Biochemist: Which surface of the target does this nanobody cover? The target is a reelin-like protein from Asterias, possibly a single domain of it.

Target: MMGTRLDVIPECTTEEASSLLISMVCGRDALPLHTVSSDLMFVLQIGSTTIDNPSYSVKAILLQYTVNNAINWHLIESHDLVDYQRAQRLSYSLPTRAKGRAVRFRWWQPQHDGPGNDQWVIDNIQLVMLRSHMLNRYHQ

Starting nanobody: EVQLVESGGGLVQAGGSLGLSCSASGLTVSDYNTGWYRQAPGKQREFVARILIGGFLAYADTVKGRFTISRDNAKNTVYLQMNSLKPEDTAVYYCSSKDYGGLRYWGQGTLVTVSS

A model of the two together, with the target as the first chain:
């Protein structure tokens, strides 16, 4: 019987442009029709417990999305350092406006005290996408 | 002034369900990231779930699929539906609201006890 079919189909490419910016681009223009983004998941740790004292919201990691090829970026959440001193795995259920074939995400730190300070780690990034088959939508 | 008042805590058997409510005054919940944290005895307070200004729902990995957060803007209230409860879900649950760059507000907490 049809339930939601979960496929991790698009191979997403992450790019670390600097210690301040990581972007994720999924090759959605070449992907099967009828796919939509459902959930974004990742592990985040900010301000290693062994390196420095984390600064508060001024040095937060911003998670943003775009649906128009980086013309506009919209804030999802500001991740404050105090909340992520230990690594945490987060799962975001995407709202309708972020569900689409062309969604891109970025994580970046707008303010930084230079190399070796205010470090952050993002890992295990997954974008869960649903492939909907018309015959598989019916509950039997 | 800002107040967050939790309700709905209590004793429930493992495998059971419980719904929590957070009524806000002094702020409009749709303008804030509002959610739930919990603290078990002897442990640090940990994130559970929050509903974001932009409509995103965020969950800790340990509760995803079992807990559902929602918001009723007309009642200025945020809810946490907890299903398939386990003894390790036992904690005081706190409502918390924060805008970007602003102070974080906390409620008084409500105790949830899950017995085996």
């Amino acid at each position: 019987m049809m339930g939601t079919r979960l496929d991790v189909i698009p191979e997403c490419t992450t790019e670390e442009a600097s210690s301040l910016l990581i972007s994720m681009v999924c090759g959605r223009d070449a992907l099967p029709l009828h796919t939509v983004s459902s959930d974004l998941m990742f592990v985040l740790q900010i301000g290693s417990t062994t390196i420095d004292n984390p600064s508060y919201s001024v040095k937060a990691i911003l998670l943003q999305y775009t649906v128009n090829n980086a013309i506009n970026w919209h804030l999802i959440e500001s991740h404050d350092l105090v909340d992520y001193q230990r690594a945490q795995r987060l799962s975001y259920s995407l709202p309708t406006r972020a569900k689409g074939r062309a969604v891109r995400f970025r994580w970046w730190q707008p303010q930084h005290d230079g190399p070796g300070n205010d470090q952050w780690v993002i890992d295990n990034i997954q974008l869960v996408m649903l492939r909907s088959h018309m015959l598989n939508r019916y509950h039997q | 002034e800002v107040q967050l008042v939790e309700s709905g805590g209590g004793l429930v058997q493992a495998g059971g369900s419980l719904g929590l409510s957070c009524s806000a005054s002094g702020l409009t919940v749709s303008d804030y990231n509002t959610g739930w944290y919990r603290q078990a005895p002897g442990k640090q307070r940990e994130f559970v779930a929050r509903i974001l200004i932009g409509g995103f729902l965020a969950y800790a990995d340990t509760v995803k699929g079992r807990f559902t957060i929602s918001r009723d803007n007309a009642k200025n209230t945020v809810y946490l539906q907890m299903n398939s409860l386990k003894p390790e879900d036992t904690a005081v649950y706190y409502c918390s609201s924060k805008d970007y760059g602003g102070l974080r507000y906390w409620g008084q907490g409500t105790l949830v006890t899950v017995s085996s």

Structural biologist: Mainly two stretches of strand, L75 to H79 and Q88 to S93, with the neighbouring loops and helices. Numbering runs sequentially along each chain, without an antibody scheme. Every structure and outcome here is a computer prediction rather than a measurement.

Biochemist: The first round is Y59F in CDR2, where the tyrosine makes a backbone hydrogen bond with target S91. Does the binder get weaker?

Structural biologist: It is predicted to get stronger, and Y59F becomes the reference. The backbone bond stays, and binder K98 gains a salt bridge to target D83. The hydroxyl seems dispensable, though the local contacts don't explain the gain.

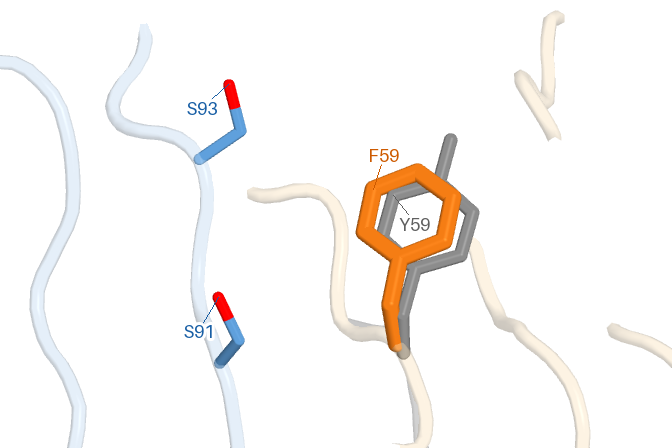
Y59F beside target S91 and S93, with the old side chain gray, the new one orange and target residues blue. Dashes in these pictures mark polar contacts in a single prediction; only those that persist from model to model count as bonds in the text.

Biochemist: Binder L52, in CDR2, rests against target I76, E77 and Y92. Any penalty from L52H?

Structural biologist: A large predicted penalty, so leucine stays. The model cannot place this variant reliably. A polar ring probably suits the greasy surface of I76 and Y92 poorly.

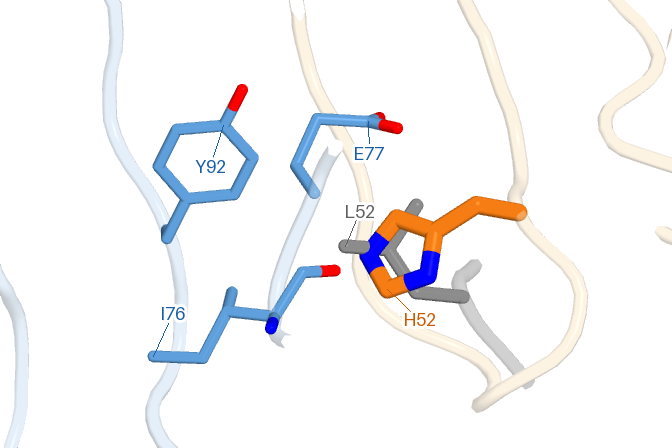
L52H with target I76, E77 and Y92.

Biochemist: In CDR3, Y100 touches target L75. Does Y100D improve the fit?

Structural biologist: Yes, predicted binding improves, and Y100D joins the reference. The aspartate still touches L75, also meets target S78 and hydrogen-bonds to its backbone, while binder K98 loses its bridge to target D83. A small polar group may suit this strand edge better than a bulky ring.

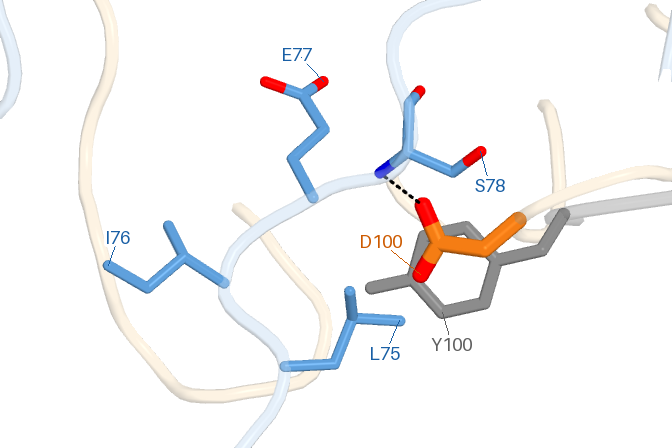
Y100D with target L75, I76, E77 and S78.

Biochemist: Back to the leucine against target I76, E77 and Y92. Is L52R a poorer binder than the reference?

Structural biologist: Far poorer in the prediction, with no trustworthy pose. Arginine could in principle pair with E77, but the site appears to prefer a compact hydrophobe.

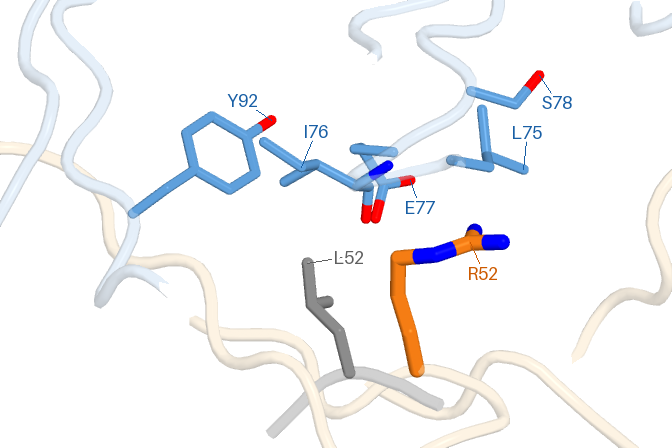
L52R with target L75 to S78 and Y92.

Biochemist: G55 in CDR2 only grazes target P95 and R97. If G55I were built, would it beat the reference?

Structural biologist: It is expected to fall far short, and its position on the target is uncertain. The loop may need glycine's backbone freedom, or may lack room for a branched side chain.

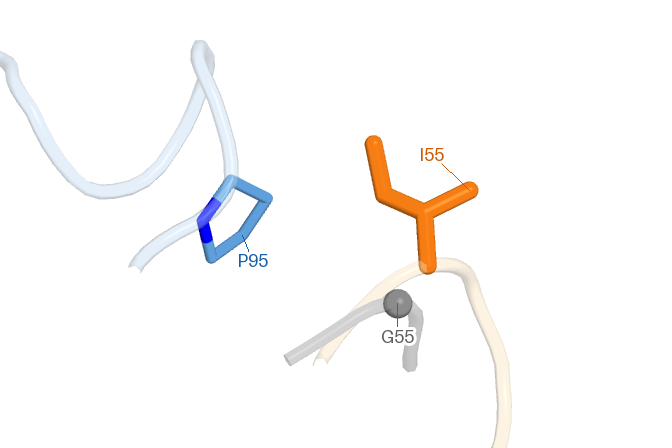
G55I beside target P95.

Biochemist: Next door, binder F56 nestles among target Y65, I76, Y92, L94, P95 and A98. Does F56Y weaken binding?

Structural biologist: Yes, greatly, according to the model, which finds no dependable arrangement. The pocket is largely nonpolar, so even one added hydroxyl may be crowded or buried without a partner.

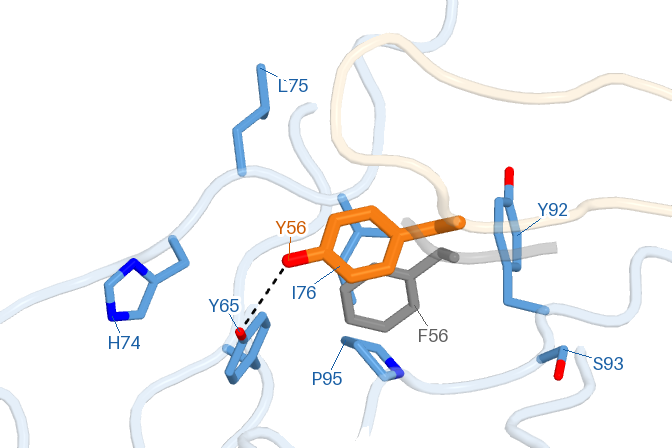
F56Y with target residues including Y65, I76, Y92 and P95.

Biochemist: Is there a penalty for F56R, replacing the ring in that same pocket?

Structural biologist: A heavy one is predicted, and no convincing complex emerges. Burying a charge among those side chains is probably costly.

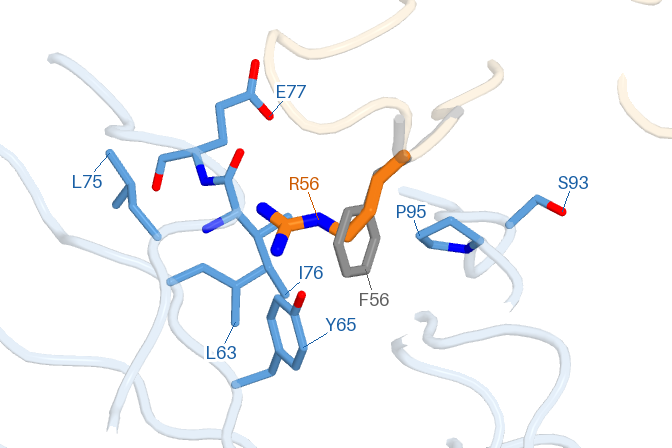
F56R laid onto the earlier design's pose, with target residues including Y65, I76 and P95.

Biochemist: R50 in CDR2 forms a salt bridge with target E77 and a hydrogen bond with target Y84. Does R50V improve complementarity?

Structural biologist: No, computed binding worsens sharply, and the model settles on no pose. Valine has neither the reach nor the polar groups for those bonds, which likely accounts for the drop.

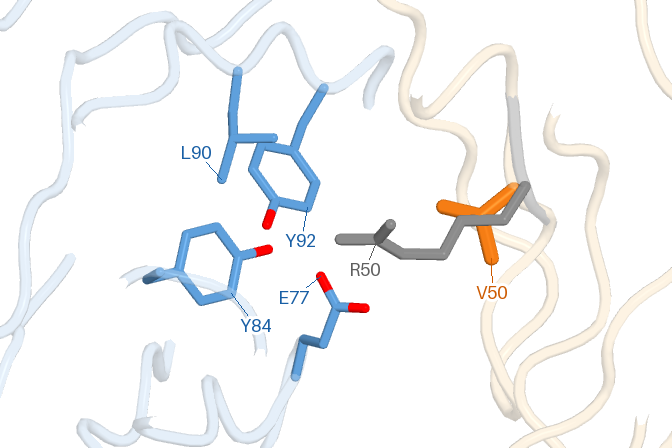
R50V laid onto the earlier design's pose, with target E77, Y84, L90 and Y92.

Biochemist: The reference's F59 holds the backbone bond to target S91. Is F59L a poorer binder?

Structural biologist: Yes, it is predicted to be poorer, so phenylalanine stays. The backbone bond survives, but binder F47 no longer rests on target L90, nor binder K64 on target S91. The ring may help position its neighbours.

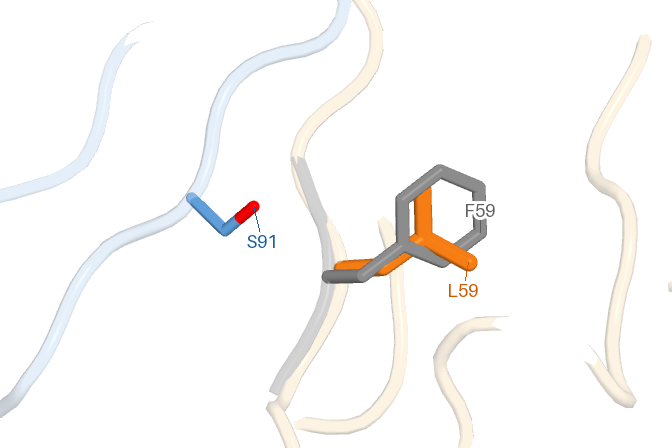
F59L beside target S91.

Biochemist: Would F56K, again replacing the ring in the pocket around target I76 and P95, beat the reference?

Structural biologist: It is expected to do much worse, with no reliable placement. Lysine's carbon chain is apparently no substitute for a flat, uncharged ring.

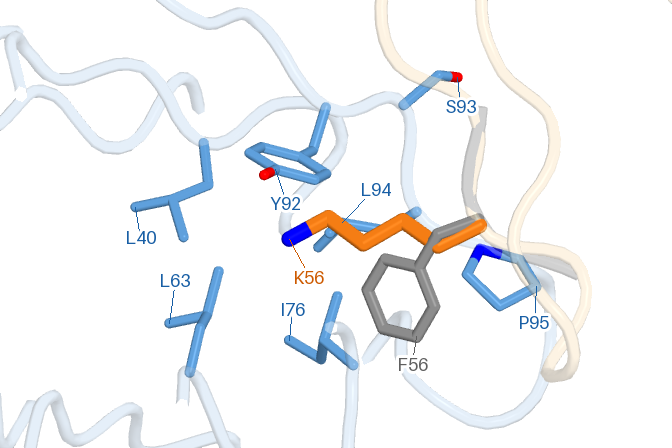
F56K laid onto the earlier design's pose, with target residues including I76, Y92, L94 and P95.

Biochemist: Does R50H, replacing the arginine bonded to target E77 and Y84, make a weaker binder?

Structural biologist: Much weaker, as modelled. Histidine hydrogen-bonds to E77, but the salt bridge and the Y84 bond are gone. Elsewhere, binder F56 loses target Y92 and binder D100 loses target S78. New contacts, such as binder Y37 against target D83, don't compensate. Together with the valine result, this suggests that arginine's length and charge matter.

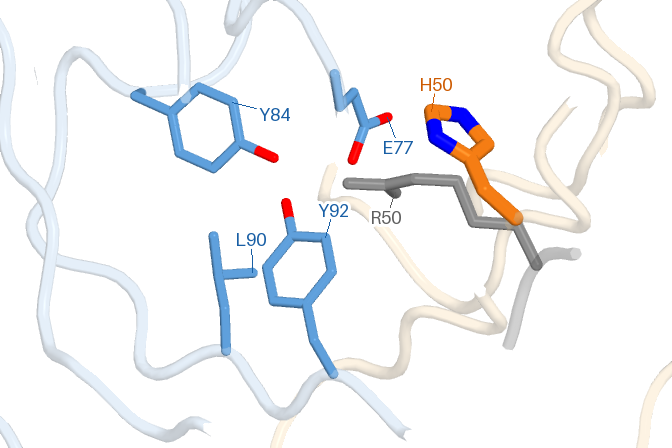
R50H with target E77, Y84, L90 and Y92.

Biochemist: A58 in CDR2 lies against target Y92. Any penalty from A58V?

Structural biologist: None; the prediction is a bonus, and A58V enters the reference. Valine keeps Y92 and also reaches target L90, probably filling spare hydrophobic space along that strand.

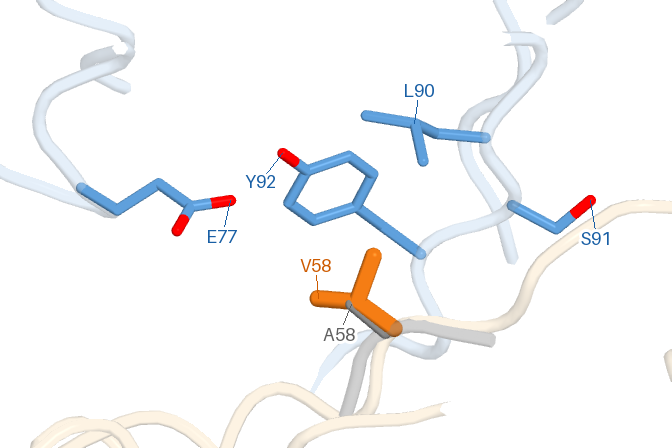
A58V with target E77, L90, S91 and Y92.

Biochemist: Binder F56 now touches target Y65, I76, L94, P95 and A98. Does F56E improve the fit?

Structural biologist: No, predicted binding is far worse, and the pose is unresolved. The pocket seems as inhospitable to a negative charge as to a positive one.

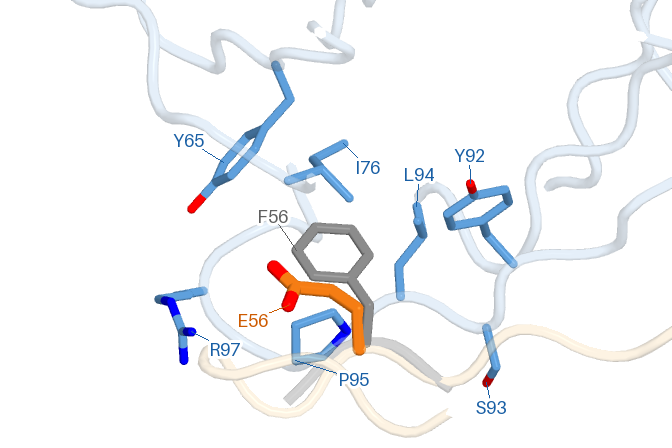
F56E laid onto the earlier design's pose, with target residues including Y65, I76, L94 and P95.

Biochemist: K98 in CDR3 makes a salt bridge with target D80. Is K98R poorer than the reference?

Structural biologist: No, they are about equivalent in the model, and lysine is retained. Arginine keeps the bridge and also presses against D80. Either positive side chain seems to serve.

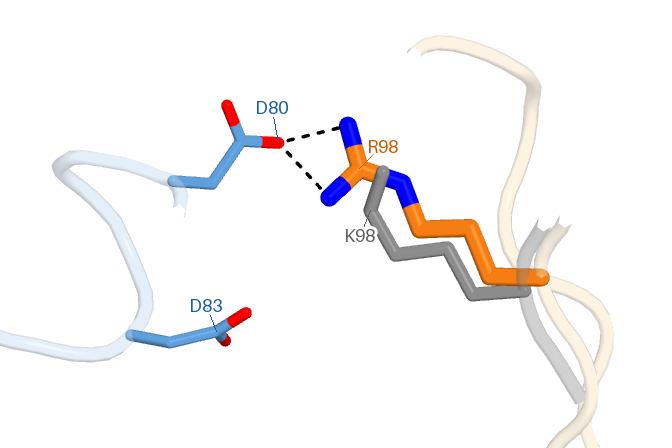
K98R with target D80 and D83.

Biochemist: G101, also in CDR3, just brushes target S78. Would G101D beat the reference?

Structural biologist: Probably not; they are predicted to be roughly even, so glycine stays. The new aspartate finds no lasting partner, and binder D100 loses its contacts with target L75 and S78. That this costs so little cautions against crediting those contacts alone for the Y100D gain.

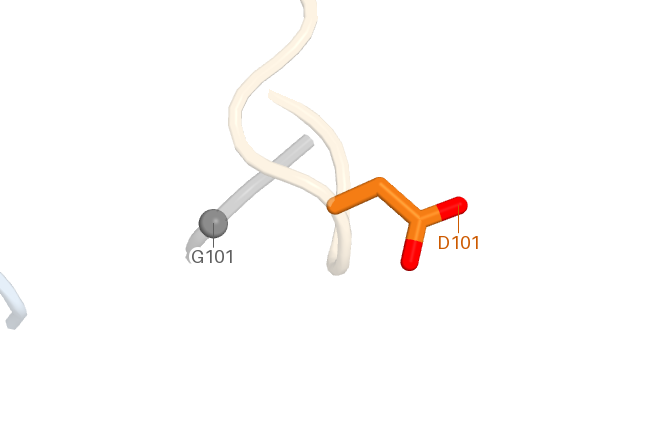
G101D, with no target residue close enough to be drawn.

Biochemist: Which design is best overall?

Structural biologist: Y59F+Y100D+A58V, which has a confidently modelled interface and is predicted to bind far better than the start.

Final nanobody: EVQLVESGGGLVQAGGSLGLSCSASGLTVSDYNTGWYRQAPGKQREFVARILIGGFLVFADTVKGRFTISRDNAKNTVYLQMNSLKPEDTAVYYCSSKDDGGLRYWGQGTLVTVSS

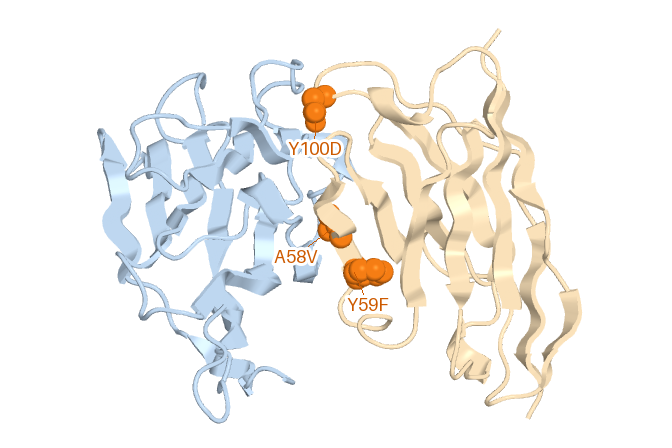
The whole final complex, with the target pale blue, the binder pale orange and the side chains of Y59F+Y100D+A58V as orange spheres.

Biochemist: So what does this target want from a binder?

Structural biologist: The predictions favor an interface carried by CDR2. They favor phenylalanine at binder position 56 for the nonpolar pocket, leucine at 52 against target I76 and Y92, and arginine at 50 for target E77 and Y84. Binder L57 and F59 pair their backbones with target S93 and S91. Between them, valine at 58 covers target L90 and Y92, while 59 does best with a ring lacking the hydroxyl.

In CDR3, they favor aspartate over tyrosine at 100 and accept lysine or arginine at 98, facing target D80. Binder K64 and R104 also form salt bridges, with target D39 and D83, though no mutation tests them. The changes to avoid are polar or charged groups at 52 and 56, a shorter side chain at 50, leucine at 59, and bulk in place of glycine at 55.